A glutamate stands at the rim of a leucine-rich helical surface on the target, the Gins51 C-terminal domain-containing protein from a Candidatus Verstraetearchaeota archaeon. A 78-residue minibinder lies across that surface.

Target sequence: MTLLNELLNALKAEISSKELQKLPDSLVERIKKTVEELLNTSREAKGLSSELTKAEVERIRTLARELFNVRRDKILRHVAEGIVLDKSLLTEFEAKFYDSLLKIDEERLNDLNALLLVEKVIEDQKRILVRFLKDIPSFVGIDLRTYGPFRAEDVALIPAPNAEALIKHGVAVELKR

Starting binder: DDEIYREFYRFADFINRRIEIASDRDADRLERYIALVELRDALVQLVRLFERFGPDSPEGRDFEQKIREYLRRLRRFA

The structures here are modeled rather than measured, so read every effect on binding as a prediction.

That glutamate, target E66, takes a salt bridge from binder R29 and a hydrogen bond from binder Y33. Both belong to helix 2, which continues over target L8, L4 and L52, while helix 3 runs back past target L48 and E51. Each step modifies the best design so far, and only improvements are carried forward.

We begin with E51D in the binder's helix 2, which gives about the same predicted affinity. The glutamate only grazes target S49, and the shorter aspartate makes no lasting contact, so there seems little to lose.

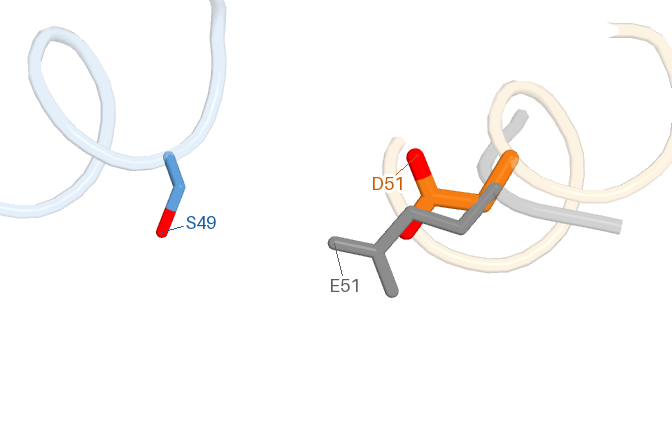
Binder E51D near target S49, with the old side chain gray, the new one orange and the target blue. In every panel, a dashed line is a polar contact in that particular model; a bond that most other predictions lack is treated as absent in the text.

The computed verdict on R29K is essentially unchanged binding. Lysine gives up the arginine's packing on target I15 but rests against target E66 and keeps the salt bridge, which may be enough. The arginine stays.

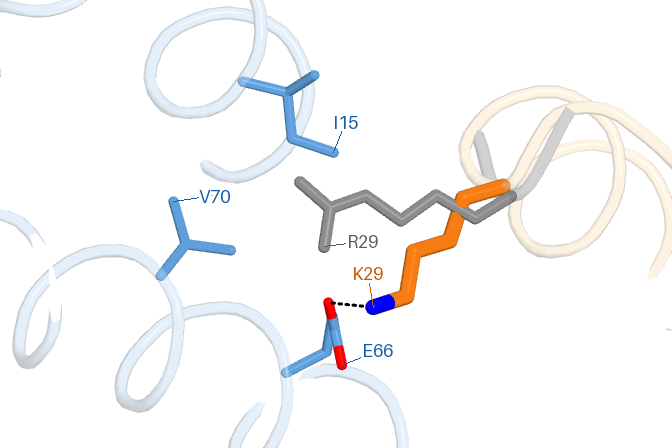
R29K with target I15, E66 and V70.

Following F77I, in the C-terminal loop, the binder is predicted to bind much more strongly. The phenylalanine merely brushes target T62, and the isoleucine has no steady partner, though binder L36 now lies against target R59. A smaller side chain may let the neighborhood settle, but the contacts hardly explain so large a gain. F77I is kept.

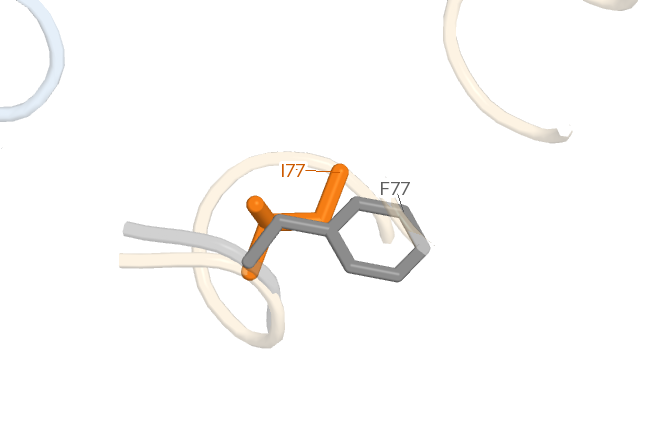
F77I, with no target residue near enough to draw.

Relative to the best design so far, L71I in helix 3 seems to strongly disfavor the modeled complex. Isoleucine retains the contact with target E51 and adds target L52, while binder V44 and L74 reach target L52 and A55, respectively. Those additions do not explain a loss, and they show that more contact need not mean a better design.

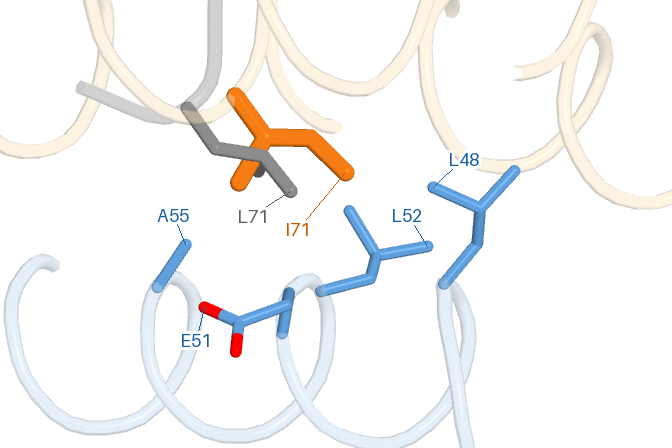
L71I among target L48, E51, L52 and A55.

With V47K in helix 2, predicted binding appears greatly diminished. Lysine still touches target L52, as valine does, and extends to target S49, but binder E64 comes away from target L48. Perhaps these surroundings accommodate a long, charged side chain poorly.

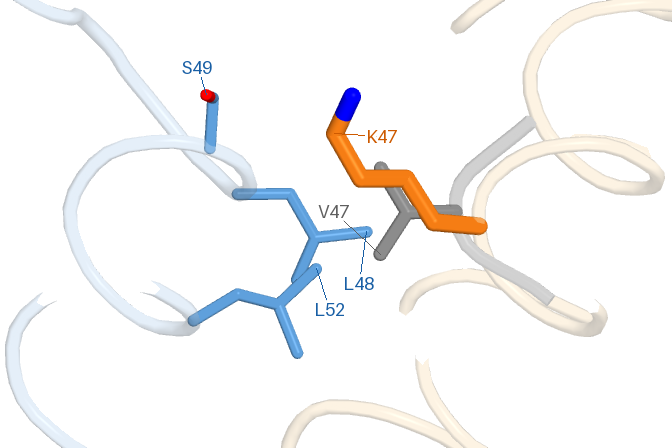
V47K beside target L48, S49 and L52.

D41E, midway along helix 2, brings a large loss of predicted affinity. Neither acid holds a steady contact with the target, so the interface offers no explanation.

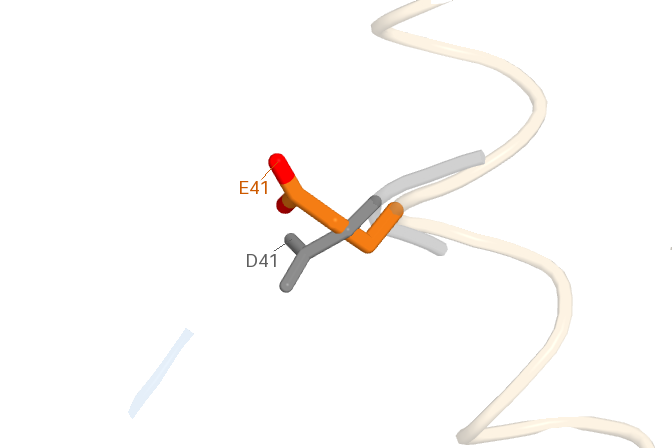
D41E, with no target residue within drawing distance.

For A78R, at the binder's C terminus, the verdict is reduced binding in the model. Alanine skims target E58 and T62, whereas arginine puts its positive charge near target R65. Repulsion is the likely cost.

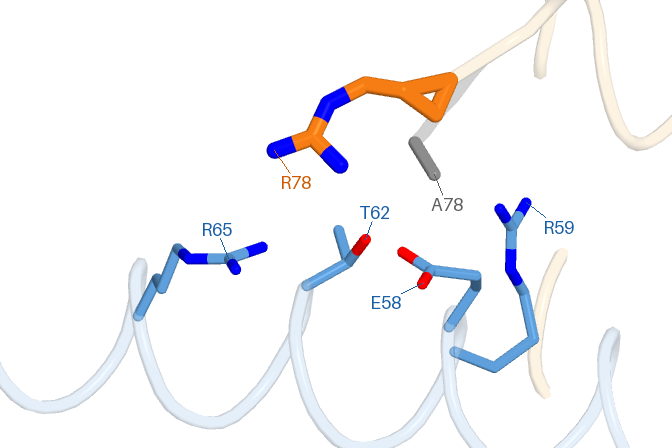
A78R with target E58, R59, T62 and R65.

After V37Y, the binder is expected to bind far more weakly. The valine, on helix 2, nestles against target L4 and L8. Tyrosine keeps both and hydrogen-bonds to target N5, but binder R29 leaves target I15 and binder L36 leaves target R59. I suspect the bulky ring shifts the helix.

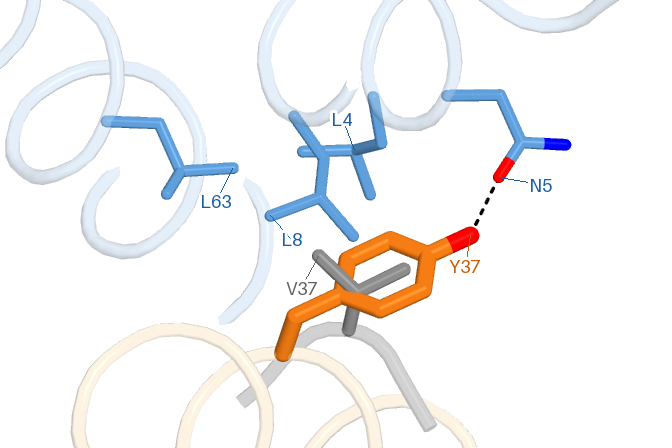
V37Y among target L4, N5, L8 and L63.

Against the best design so far, D2G is predicted to strongly disfavor complex formation. Neither residue engages the target from this spot at the start of helix 1. Glycine might loosen that helix, but the contacts are silent on the cause.

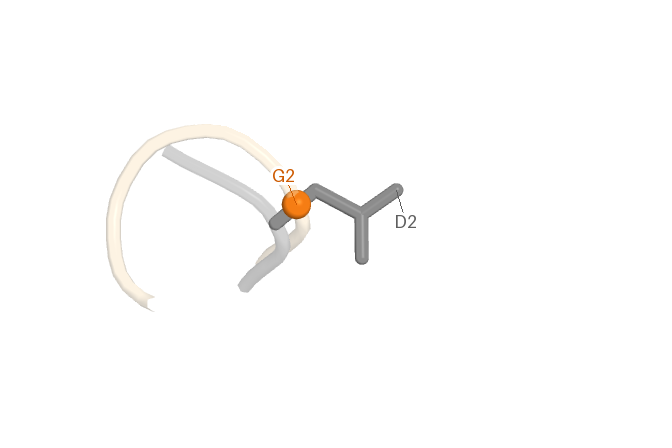
D2G, with no target residue close enough to show.

With R29Y, V47W and A78I together, modeled binding appears sharply diminished. The binder can no longer be placed reliably, so there are no new contacts to read. Tyrosine cannot replace the salt bridge to target E66, and tryptophan might crowd target L52, but no single mutation can be blamed.

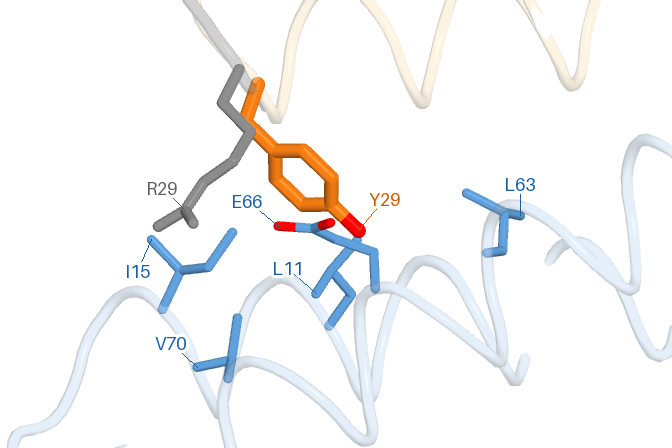
R29Y, with the variant laid onto the earlier design's pose, near target L11, I15, L63, E66 and V70.

The combination of L36A, R40F and V47K, all on helix 2, yields a gain in predicted affinity. Binder R40 pairs with target E56 but also sits near the like charge of target R59. Phenylalanine gives up both interactions and spreads over target L4, L52, A55 and E56, a largely nonpolar patch that plausibly suits a ring. Binder A36 still touches target R59, and binder K47 lies along target L48, S49 and L52, hydrogen-bonding to the serine.

Nearby, binder L43 leaves target L52, and binder R75 moves its salt bridge from target E51 to E58 as binder R68 takes over the vacated partner. V47K is costly alone, so its effect may depend on its neighbors, or the other mutations may outweigh it. The credit cannot be divided, and all three are carried forward.

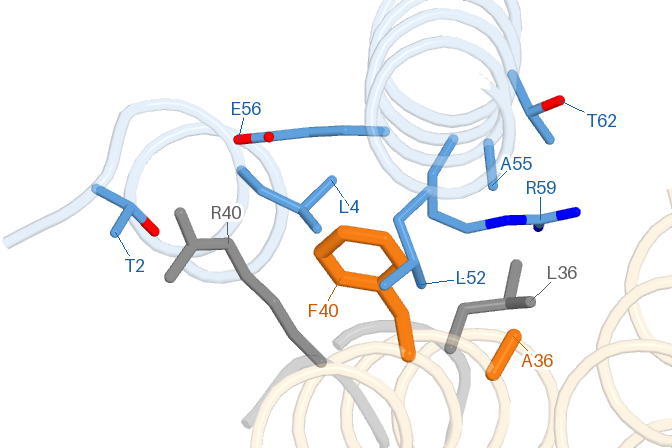
R40F and L36A with target L4, L52, A55, E56 and R59 among the residues shown.

The predicted verdict on Y33W, V37I and R68H is greatly reduced binding. Tryptophan covers target L11, L63 and E66 as tyrosine does, but lacks the hydrogen bond to E66. Isoleucine trades target L4 for L63, and histidine touches target L48 in place of the arginine's salt bridge to target E51. The bridge from binder R75 to target E58 also goes, along with packing on target I15 and R59. The lost polar pairings are a plausible cause, though the mutations are not separated.

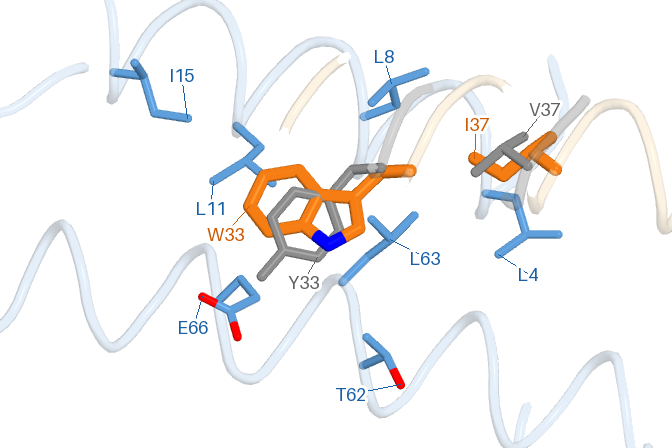
Y33W and V37I facing target L4, L8, L11, I15, T62, L63 and E66.

Following L71I, tried again on the current design, the binder is predicted to bind more strongly. Leucine and isoleucine both touch target E51 and L52, so the differences lie around them. Binder D41 gains a hydrogen bond to target N5, binder V44 meets target L52, and binder R75 leans on target K54, while binder F40 loses target A55. The V44 contact also appears in the earlier, unfavorable attempt, so it cannot explain the reversal. More likely, the remodeled helix 2 changes how a β-branched side chain fits alongside it. L71I is kept.

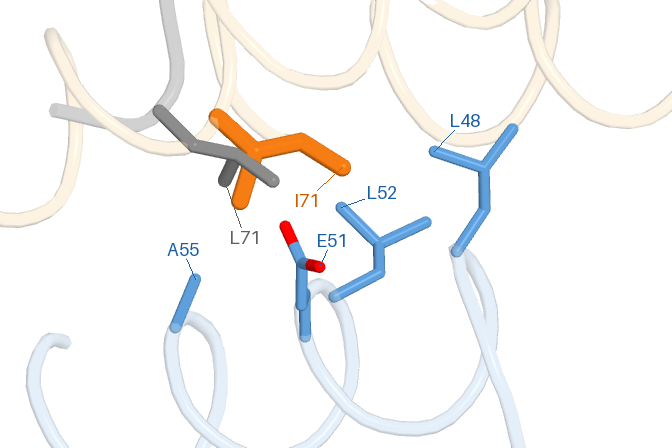
L71I beside target L48, E51, L52 and A55.

Relative to the best design so far, L30F, D41E and F53L seem to leave predicted complex formation unaffected. Phenylalanine adds target L8 and L11 to the leucine's K12 and I15, but binder I34 loses target L8, perhaps an even exchange. Binder E41 preserves the hydrogen bond to target N5, and position 53 stays out of contact. None is adopted.

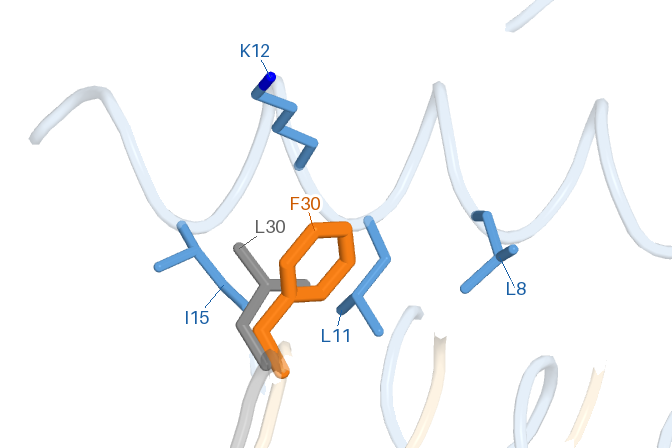
L30F with target L8, L11, K12 and I15.

In the presence of E38Q, D41E and A78P, computed binding appears unaffected. Binder position 38 has no steady partner either way, and either acid at 41 reaches target N5. Position 78 hydrogen-bonds to target R59 through its backbone, which proline preserves. The earlier penalty of D41E is not evident in this company.

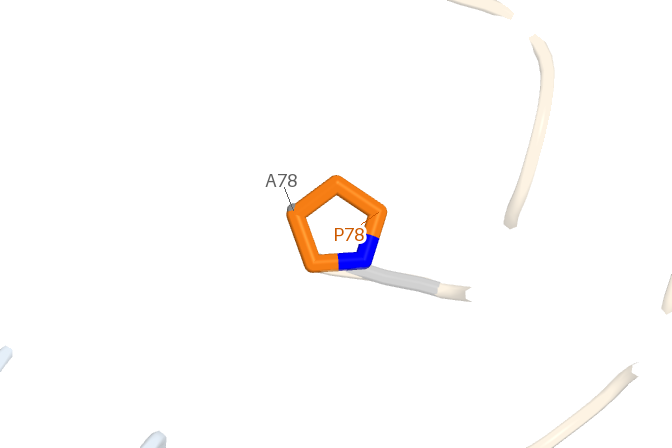
A78P, with no target residue near enough to include.

L30F alone leaves predicted affinity at about parity. The ring again extends the leucine's footprint to target L8 and L11, while binder D41 loses its hydrogen bond to target N5. The wider coverage seems to bring no net benefit, and leucine stays.

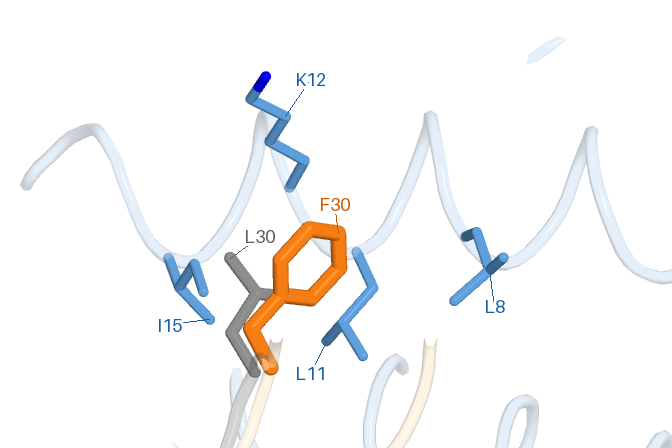
L30F alone, beside target L8, L11, K12 and I15.

The best design overall carries L36A, R40F, V47K, L71I and F77I. Its interface is confidently modeled, and it is predicted to bind far better than the starting binder.

Final binder: DDEIYREFYRFADFINRRIEIASDRDADRLERYIAAVELFDALVQLKRLFERFGPDSPEGRDFEQKIREYIRRLRRIA

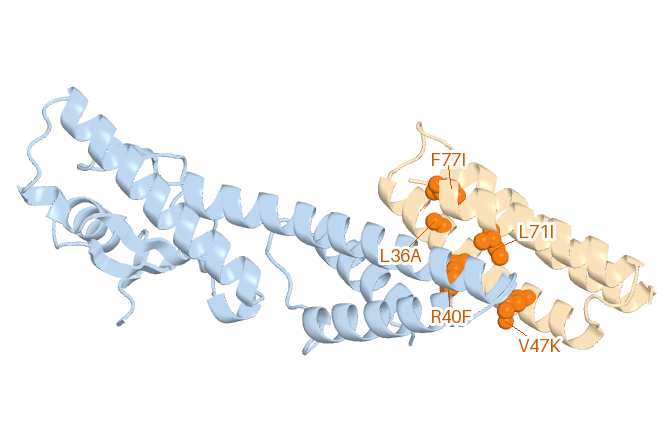
The whole final complex, with the target pale blue, the binder pale orange and side chains that differ from the start as orange spheres.

For this target, the predictions favor a nonpolar stripe along helix 2 with polar anchors at its ends. At one end, a positive residue at binder 29 and tyrosine at 33 hold target E66. Binder L30, I34 and a compact V37 cover the target helix from L4 to I15. Phenylalanine at 40 spans target L4 and L52 and is favored as part of a set with A36 and K47, the lysine bonding to target S49. Binder F50 and I67 cover target L48, and binder R75 pairs with target E58. Isoleucine is preferred to phenylalanine at binder 77, and to leucine at 71 only once the helix 2 set is present.

The predictions argue against tyrosine at binder 37, arginine at 78 near target R65, glycine at 2, and combinations that remove a polar bond to target E66. They also counsel judging binder positions 41, 47 and 71 in context, since a mutation that is costly in one design can be tolerated, or even helpful, in another.